Substitutions in a nanobody against ribosomal protein L29

The target was 50S ribosomal protein L29 from Sharpea azabuensis: MSMIDCINHKNSKERRRAELMSEMNNDIEALWSMQMRLRKTEASSDILVMLSRAREQISIERRKIVAEMNKGANNK

The starting nanobody, numbered sequentially along its chain, was: QVQLVESGGGLVQAGDSLRVSCAGSGFIFSLYAMGWFRQAPGKEREFVASISVVGNINYADSVRGRFTISRDNAESMMYLQMNSLKPEDTAVYYCAAVNLPSPALTTLEQFDYWGQGTQVTVSS

Predicted complex (target, then binder):
């Protein structure tokens, strides 16, 4: 009979953050890829501007998260 | 305190293979996109290859099919396997990094952090 390993509660927070970051990285690159495809089809400037604004805001928030995570790496 | 250190450069003959490496420290390696650039004497630093945070890869046309970029996030290492080397590949090779997920990283201005370079010399 296999047993599911117990997840240490202290480490669960770090795992959830790593999973969120992985999802965020994929989403950011998907937005960039979508914008590149739309630009090739000469889509309207409105949607290109909206995608650029969304990428910029997500990037700003991501930089904050990465900076906090790097503090741990630099101290170890 | 981001540090990037290249190694593995050297003198080889045309047709040979060589692998250069980049060690990263002071940051969480897996959150950064990485790239290789090169600069021959008297020339502009030029793009060679990049690998994004999620594994999207770009190559300069001059190296496509001969060079392979890879990364090992667990070891905080990036590699450039260079096959079928030509005298035109002679340059200082630079490791670069940026904390930006993008599938289209191909220019100097897109990267924030740089190593000091490793010399690759290909004799004919």

All structures and effects on binding were computed rather than measured.

1. Y32L replaced a CDR1 tyrosine that hydrogen-bonded to target N70. The predicted interaction with the target was essentially unaffected, so the starting design remained the parent sequence. Leucine made no steady contact, and binder F27 settled against target V66 and N70. Meanwhile binder L31, N99 and S102 lost their packing with target M69, V66 and W32, respectively. Gains and losses may have cancelled.

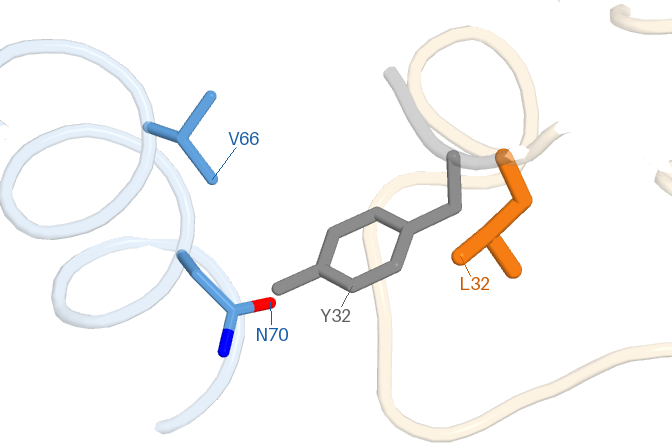
Y32L near target V66 and N70, with the old side chain gray, the new one orange and target residues blue. In every panel, a dashed line is a polar contact in that particular model; only those that persist from model to model count as bonds in the text.

2. A33G altered a CDR1 residue with no steady target contact, and S102H a CDR3 serine that touched target W32 and bonded to E29 through its backbone. Of parent and mutant, the better predicted binder was the mutant, which became the parent sequence. H102 kept both interactions, G33 made none, and binder A104 lost contact with W32. A histidine ring may suit tryptophan better than serine does, but neither substitution was tested alone.

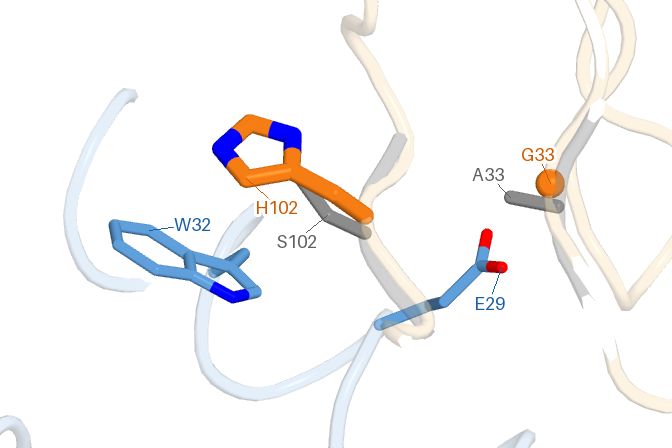
S102H and A33G, with target E29 and W32.

3. N56A removed a CDR2 hydrogen bond to target E29, while P101R replaced a CDR3 proline nestled among target N25, I28, E29 and R62. The mutant's predicted affinity was far lower than the parent's, and it was discarded. It could not be placed reliably on the target. A long, positive side chain beside R62 may have been hard to accommodate, though the missing hydrogen bond could also have mattered.

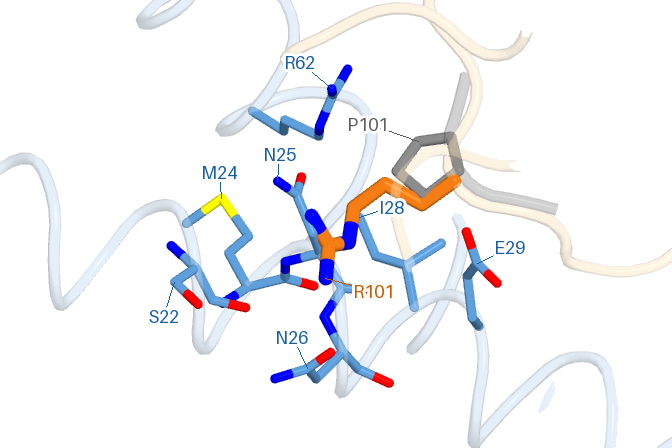
P101R laid onto the parent's pose, among target S22, M24, N25, N26, I28, E29 and R62.

4. P103L changed a CDR3 proline that rested against target E29 and W32. Carrying it, the binder was expected to attach far less firmly, so the proline stayed. No dependable complex emerged. Leucine is also nonpolar, which suggests that proline's compact ring or its restraint on the backbone mattered more than hydrophobicity.

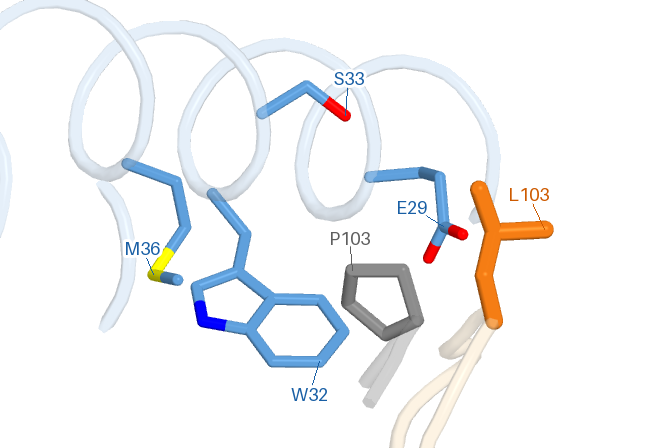
P103L, with target E29, W32, S33 and M36.

5. L100Q replaced a CDR3 leucine that only grazed target R62. In the prediction, this mutant performed better than the parent sequence and took its place. Glutamine merely brushed target W32 and R62, so direct contacts did not explain the gain. A polar amide may be more comfortable than leucine at the edge of an interface, next to a charged residue.

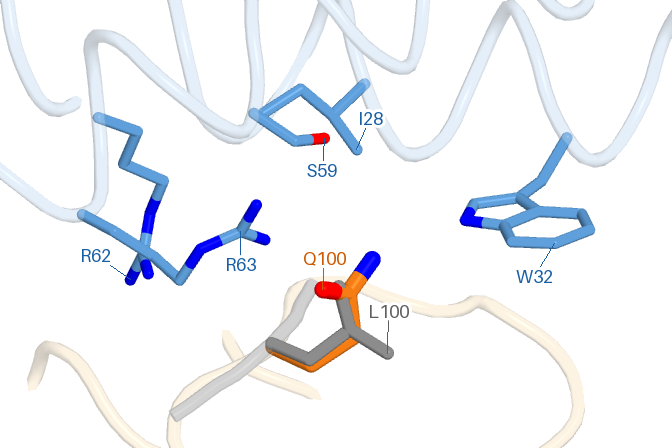
L100Q, with target I28, W32, S59, R62 and R63.

6. I28L exchanged the binder's CDR1 isoleucine, which lay against target M69 and made a backbone hydrogen bond to N70. The consequence for modelled complex formation was negligible, and the parent sequence was kept. Leucine touched M69 and N70 but lacked the hydrogen bond. These equally sized, nonpolar side chains seemed to serve about equally well here.

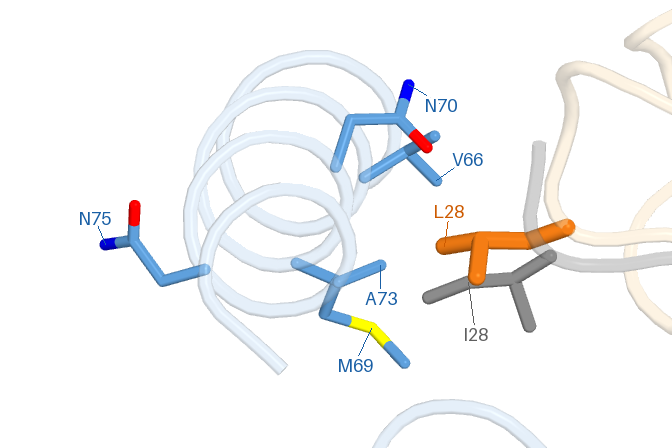
I28L, with target V66, M69, N70, A73 and N75.

7. Y32L again removed the tyrosine's hydrogen bond to target N70, now in a parent carrying A33G, L100Q and S102H. The predicted interaction benefited, and the mutant became the parent sequence. L32 still had no steady contact, but binder F27 gained packing with target V66 and N70, and binder I28 with N70. Binder V54 lost its backbone bond to target E29. The smaller residue may have let CDR1 settle against the helix, this time without the packing losses of mutant 1. A neutral substitution can thus be worth retesting once its surroundings have changed.

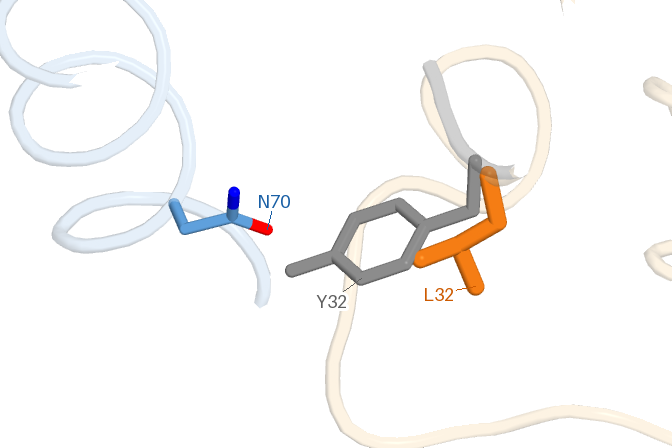
Y32L, with target N70.

8. P101L replaced the CDR3 proline that contacted target N25, I28, E29 and R62 and by now also formed a backbone hydrogen bond to W32. Between mutant and parent, the parent was by far the better predicted binder and was retained. The mutant had no trustworthy binding arrangement. Since this substitution stood alone, it showed that a larger nonpolar residue could not simply stand in for P101.

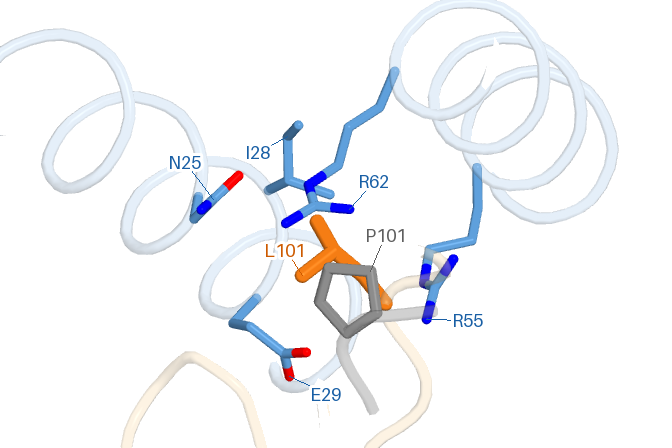
P101L, with target N25, I28, E29, R55 and R62.

9. P101N put a small polar residue in place of the same proline, between target N25, I28, E29 and R62. Computed affinity fell far below the parent's, and the substitution was dropped. Again, the binder's position was uncertain. With both leucine and asparagine faring badly, the likely requirement was proline's shape and rigidity.

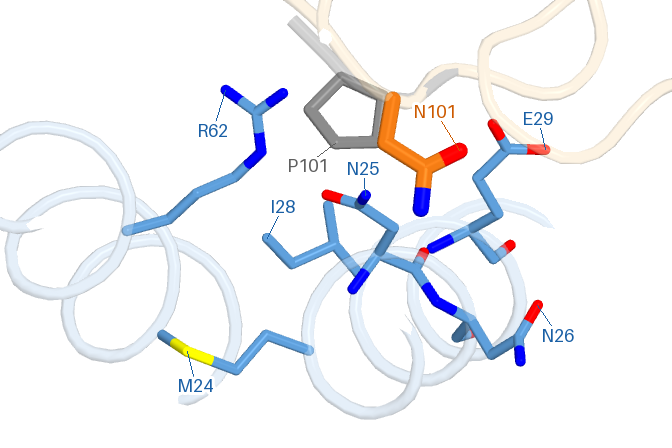
P101N laid onto the parent's pose, among target M24, N25, N26, I28, E29 and R62.

10. S52K replaced a CDR2 serine hydrogen-bonded to target E29, and P101H replaced the proline beside that same glutamate. With these substitutions, the binder was predicted to hold the target far less firmly, leaving the parent unchanged. No convincing complex was found. Lysine might in principle pair with glutamate, but losing P101 could account for the result by itself, so little was learned about S52K.

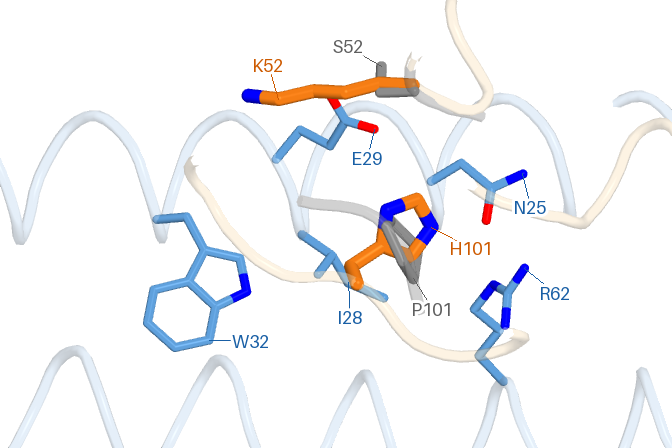
P101H and S52K laid onto the parent's pose, with target N25, I28, E29, W32 and R62.

11. V54S changed a CDR2 valine lying against target N25, N26 and E29. H102S reverted the histidine that touched target W32 and bonded to E29 through its backbone. This mutant performed far worse than the parent in the modelling and was set aside. S54 hydrogen-bonded to E29 but packed only with N26, while S102 kept the backbone bond and lost W32. Binder I28 also lost packing with target N70, and P101 its bond to W32. The new hydrogen bond apparently could not repay the lost packing, though the cost could not be divided between the substitutions.

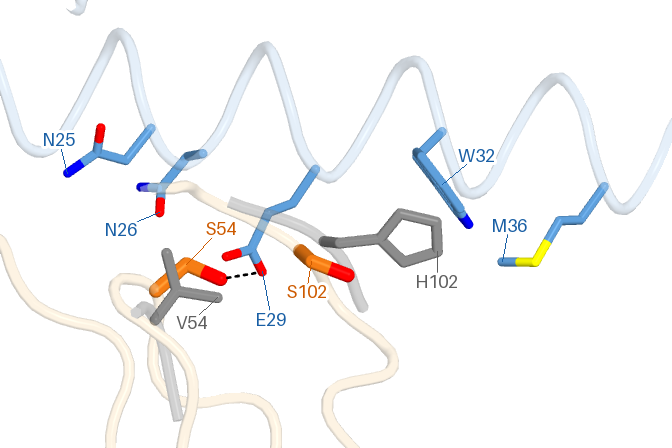
V54S and H102S, with target N25, N26, E29, W32 and M36.

12. L31D replaced a CDR1 leucine that sat against target M21, V66 and M69, with a backbone bond to R62. V53D replaced a CDR2 valine touching target N25. The result for predicted complex formation was a large loss, and neither was kept. The mutant could not be positioned with confidence. Aspartate at 31 would face a nonpolar patch, and at 53 it would lie near the like-charged target E29. Either could have been responsible.

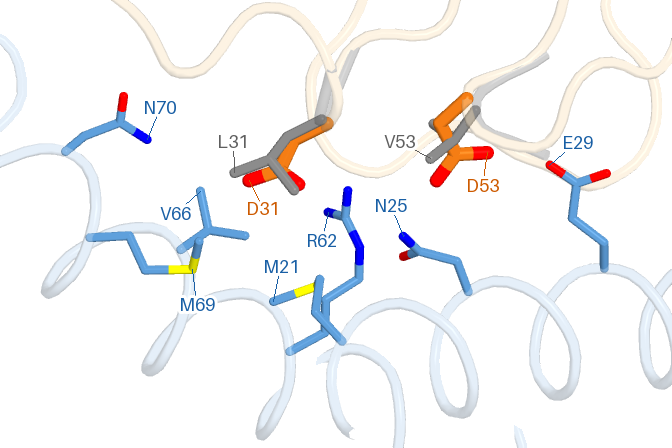
L31D and V53D laid onto the parent's pose, with target M21, N25, E29, R62, V66, M69 and N70.

13. S52V removed the CDR2 hydroxyl that bonded to target E29, while V54T added a hydroxyl where valine touched target N25, N26 and E29. The modelled interaction suffered greatly, so the parent sequence stood. V52 made no steady contact, and T54 hydrogen-bonded to E29 and packed with N25 and E29, but no longer N26. Binder P101 lost its packing with E29, and H102 its backbone bond to it. Moving the hydroxyl seemingly disturbed how both loops held this glutamate, although neither substitution was isolated.

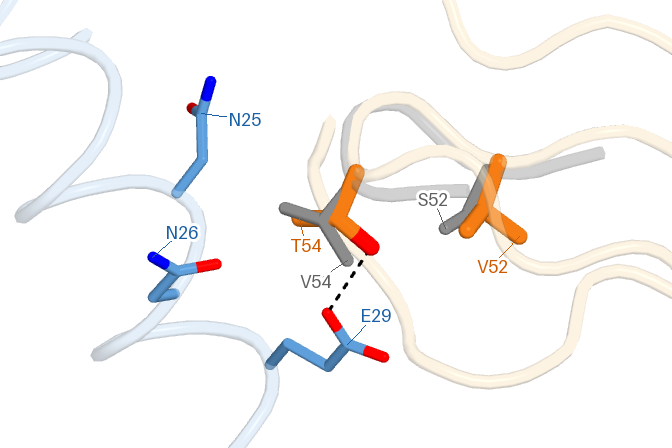
V54T and S52V, with target N25, N26 and E29.

14. V54L alone enlarged the CDR2 valine that met target N25, N26 and E29. Of the two sequences, the parent was the better predicted binder, and it stayed. Leucine touched the same residues, so the contacts did not explain the decline. Valine's shorter, branched shape may simply have fitted the helix surface better.

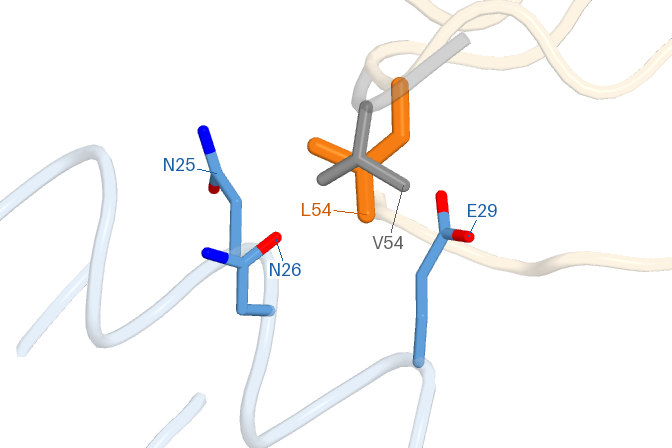
V54L, with target N25, N26 and E29.

15. V53S and V54L together replaced the CDR2 valines, the first touching target N25 and the second N25, N26 and E29. Predicted affinity was lower than the parent's, and the pair was rejected. S53 hydrogen-bonded to N25, and L54 kept valine's contacts. Binder L31 gained packing with target S22 and a backbone bond to N25, and binder N99 a backbone bond to target R62. However, binder F27 and I28 both let go of target N70. The additional hydrogen bonds did not rescue V54L, perhaps because CDR1 had shifted.

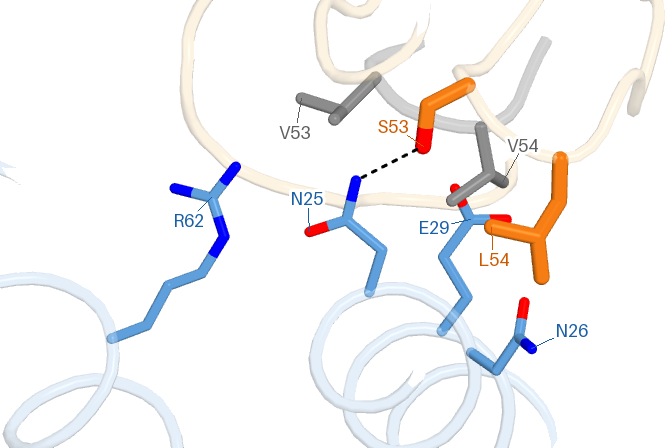
V54L and V53S, with target N25, N26, E29 and R62.

16. N99M replaced a CDR3 asparagine hydrogen-bonded to target R62, and P103S replaced the proline against target E29 and W32. So altered, the binder was expected to attach far less firmly, and the parent sequence was retained. No reliable complex was obtained. Methionine is a poor hydrogen-bond partner for arginine, but given mutant 4, losing the proline might have been enough.

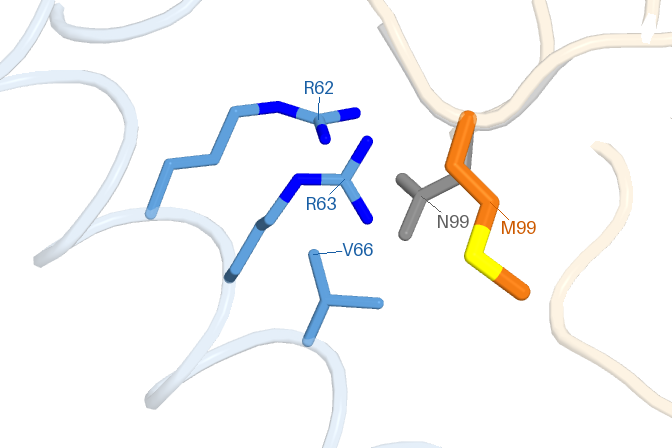
N99M laid onto the parent's pose, with target R62, R63 and V66.

The best design was mutant 7, carrying Y32L, A33G, L100Q and S102H. Its interface was modelled with confidence, and it was predicted to bind far better than the starting nanobody: QVQLVESGGGLVQAGDSLRVSCAGSGFIFSLLGMGWFRQAPGKEREFVASISVVGNINYADSVRGRFTISRDNAESMMYLQMNSLKPEDTAVYYCAAVNQPHPALTTLEQFDYWGQGTQVTVSS

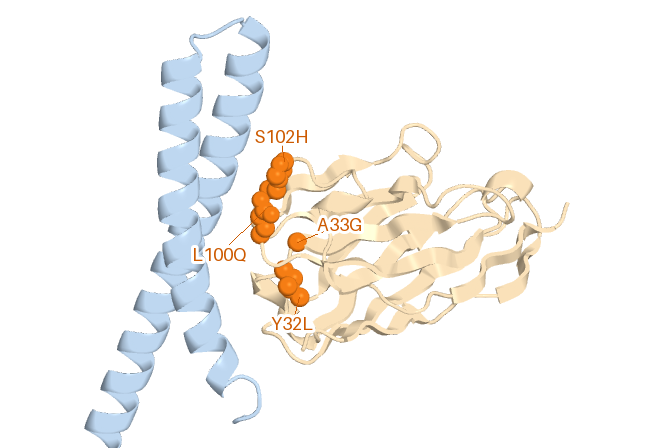
The whole final complex, with the target pale blue, the binder pale orange and the side chains that differ from the start as orange spheres.

On this target, the predictions favored a binder that covered the helical patch of M21, V66, M69 and N70 with nonpolar CDR1 side chains: F27, L31 and either isoleucine or leucine at binder position 28. Leucine at 32 helped without touching the target steadily, but only in the later background. Target E29 was the polar hub, held by binder S52, N56 and the backbone of residue 102, with compact valines at 53 and 54 against the adjoining helix surface. In CDR3, the predictions favored prolines at 101 and 103 and polar glutamine at 100. Binder N99 bonded to target R62, and H102, introduced together with G33, lay against target W32.

The changes to avoid most clearly were replacing either proline or lengthening V54. Combinations that placed aspartates at 31 and 53, or traded packing at 54 for a hydrogen bond, were also predicted to bind poorly.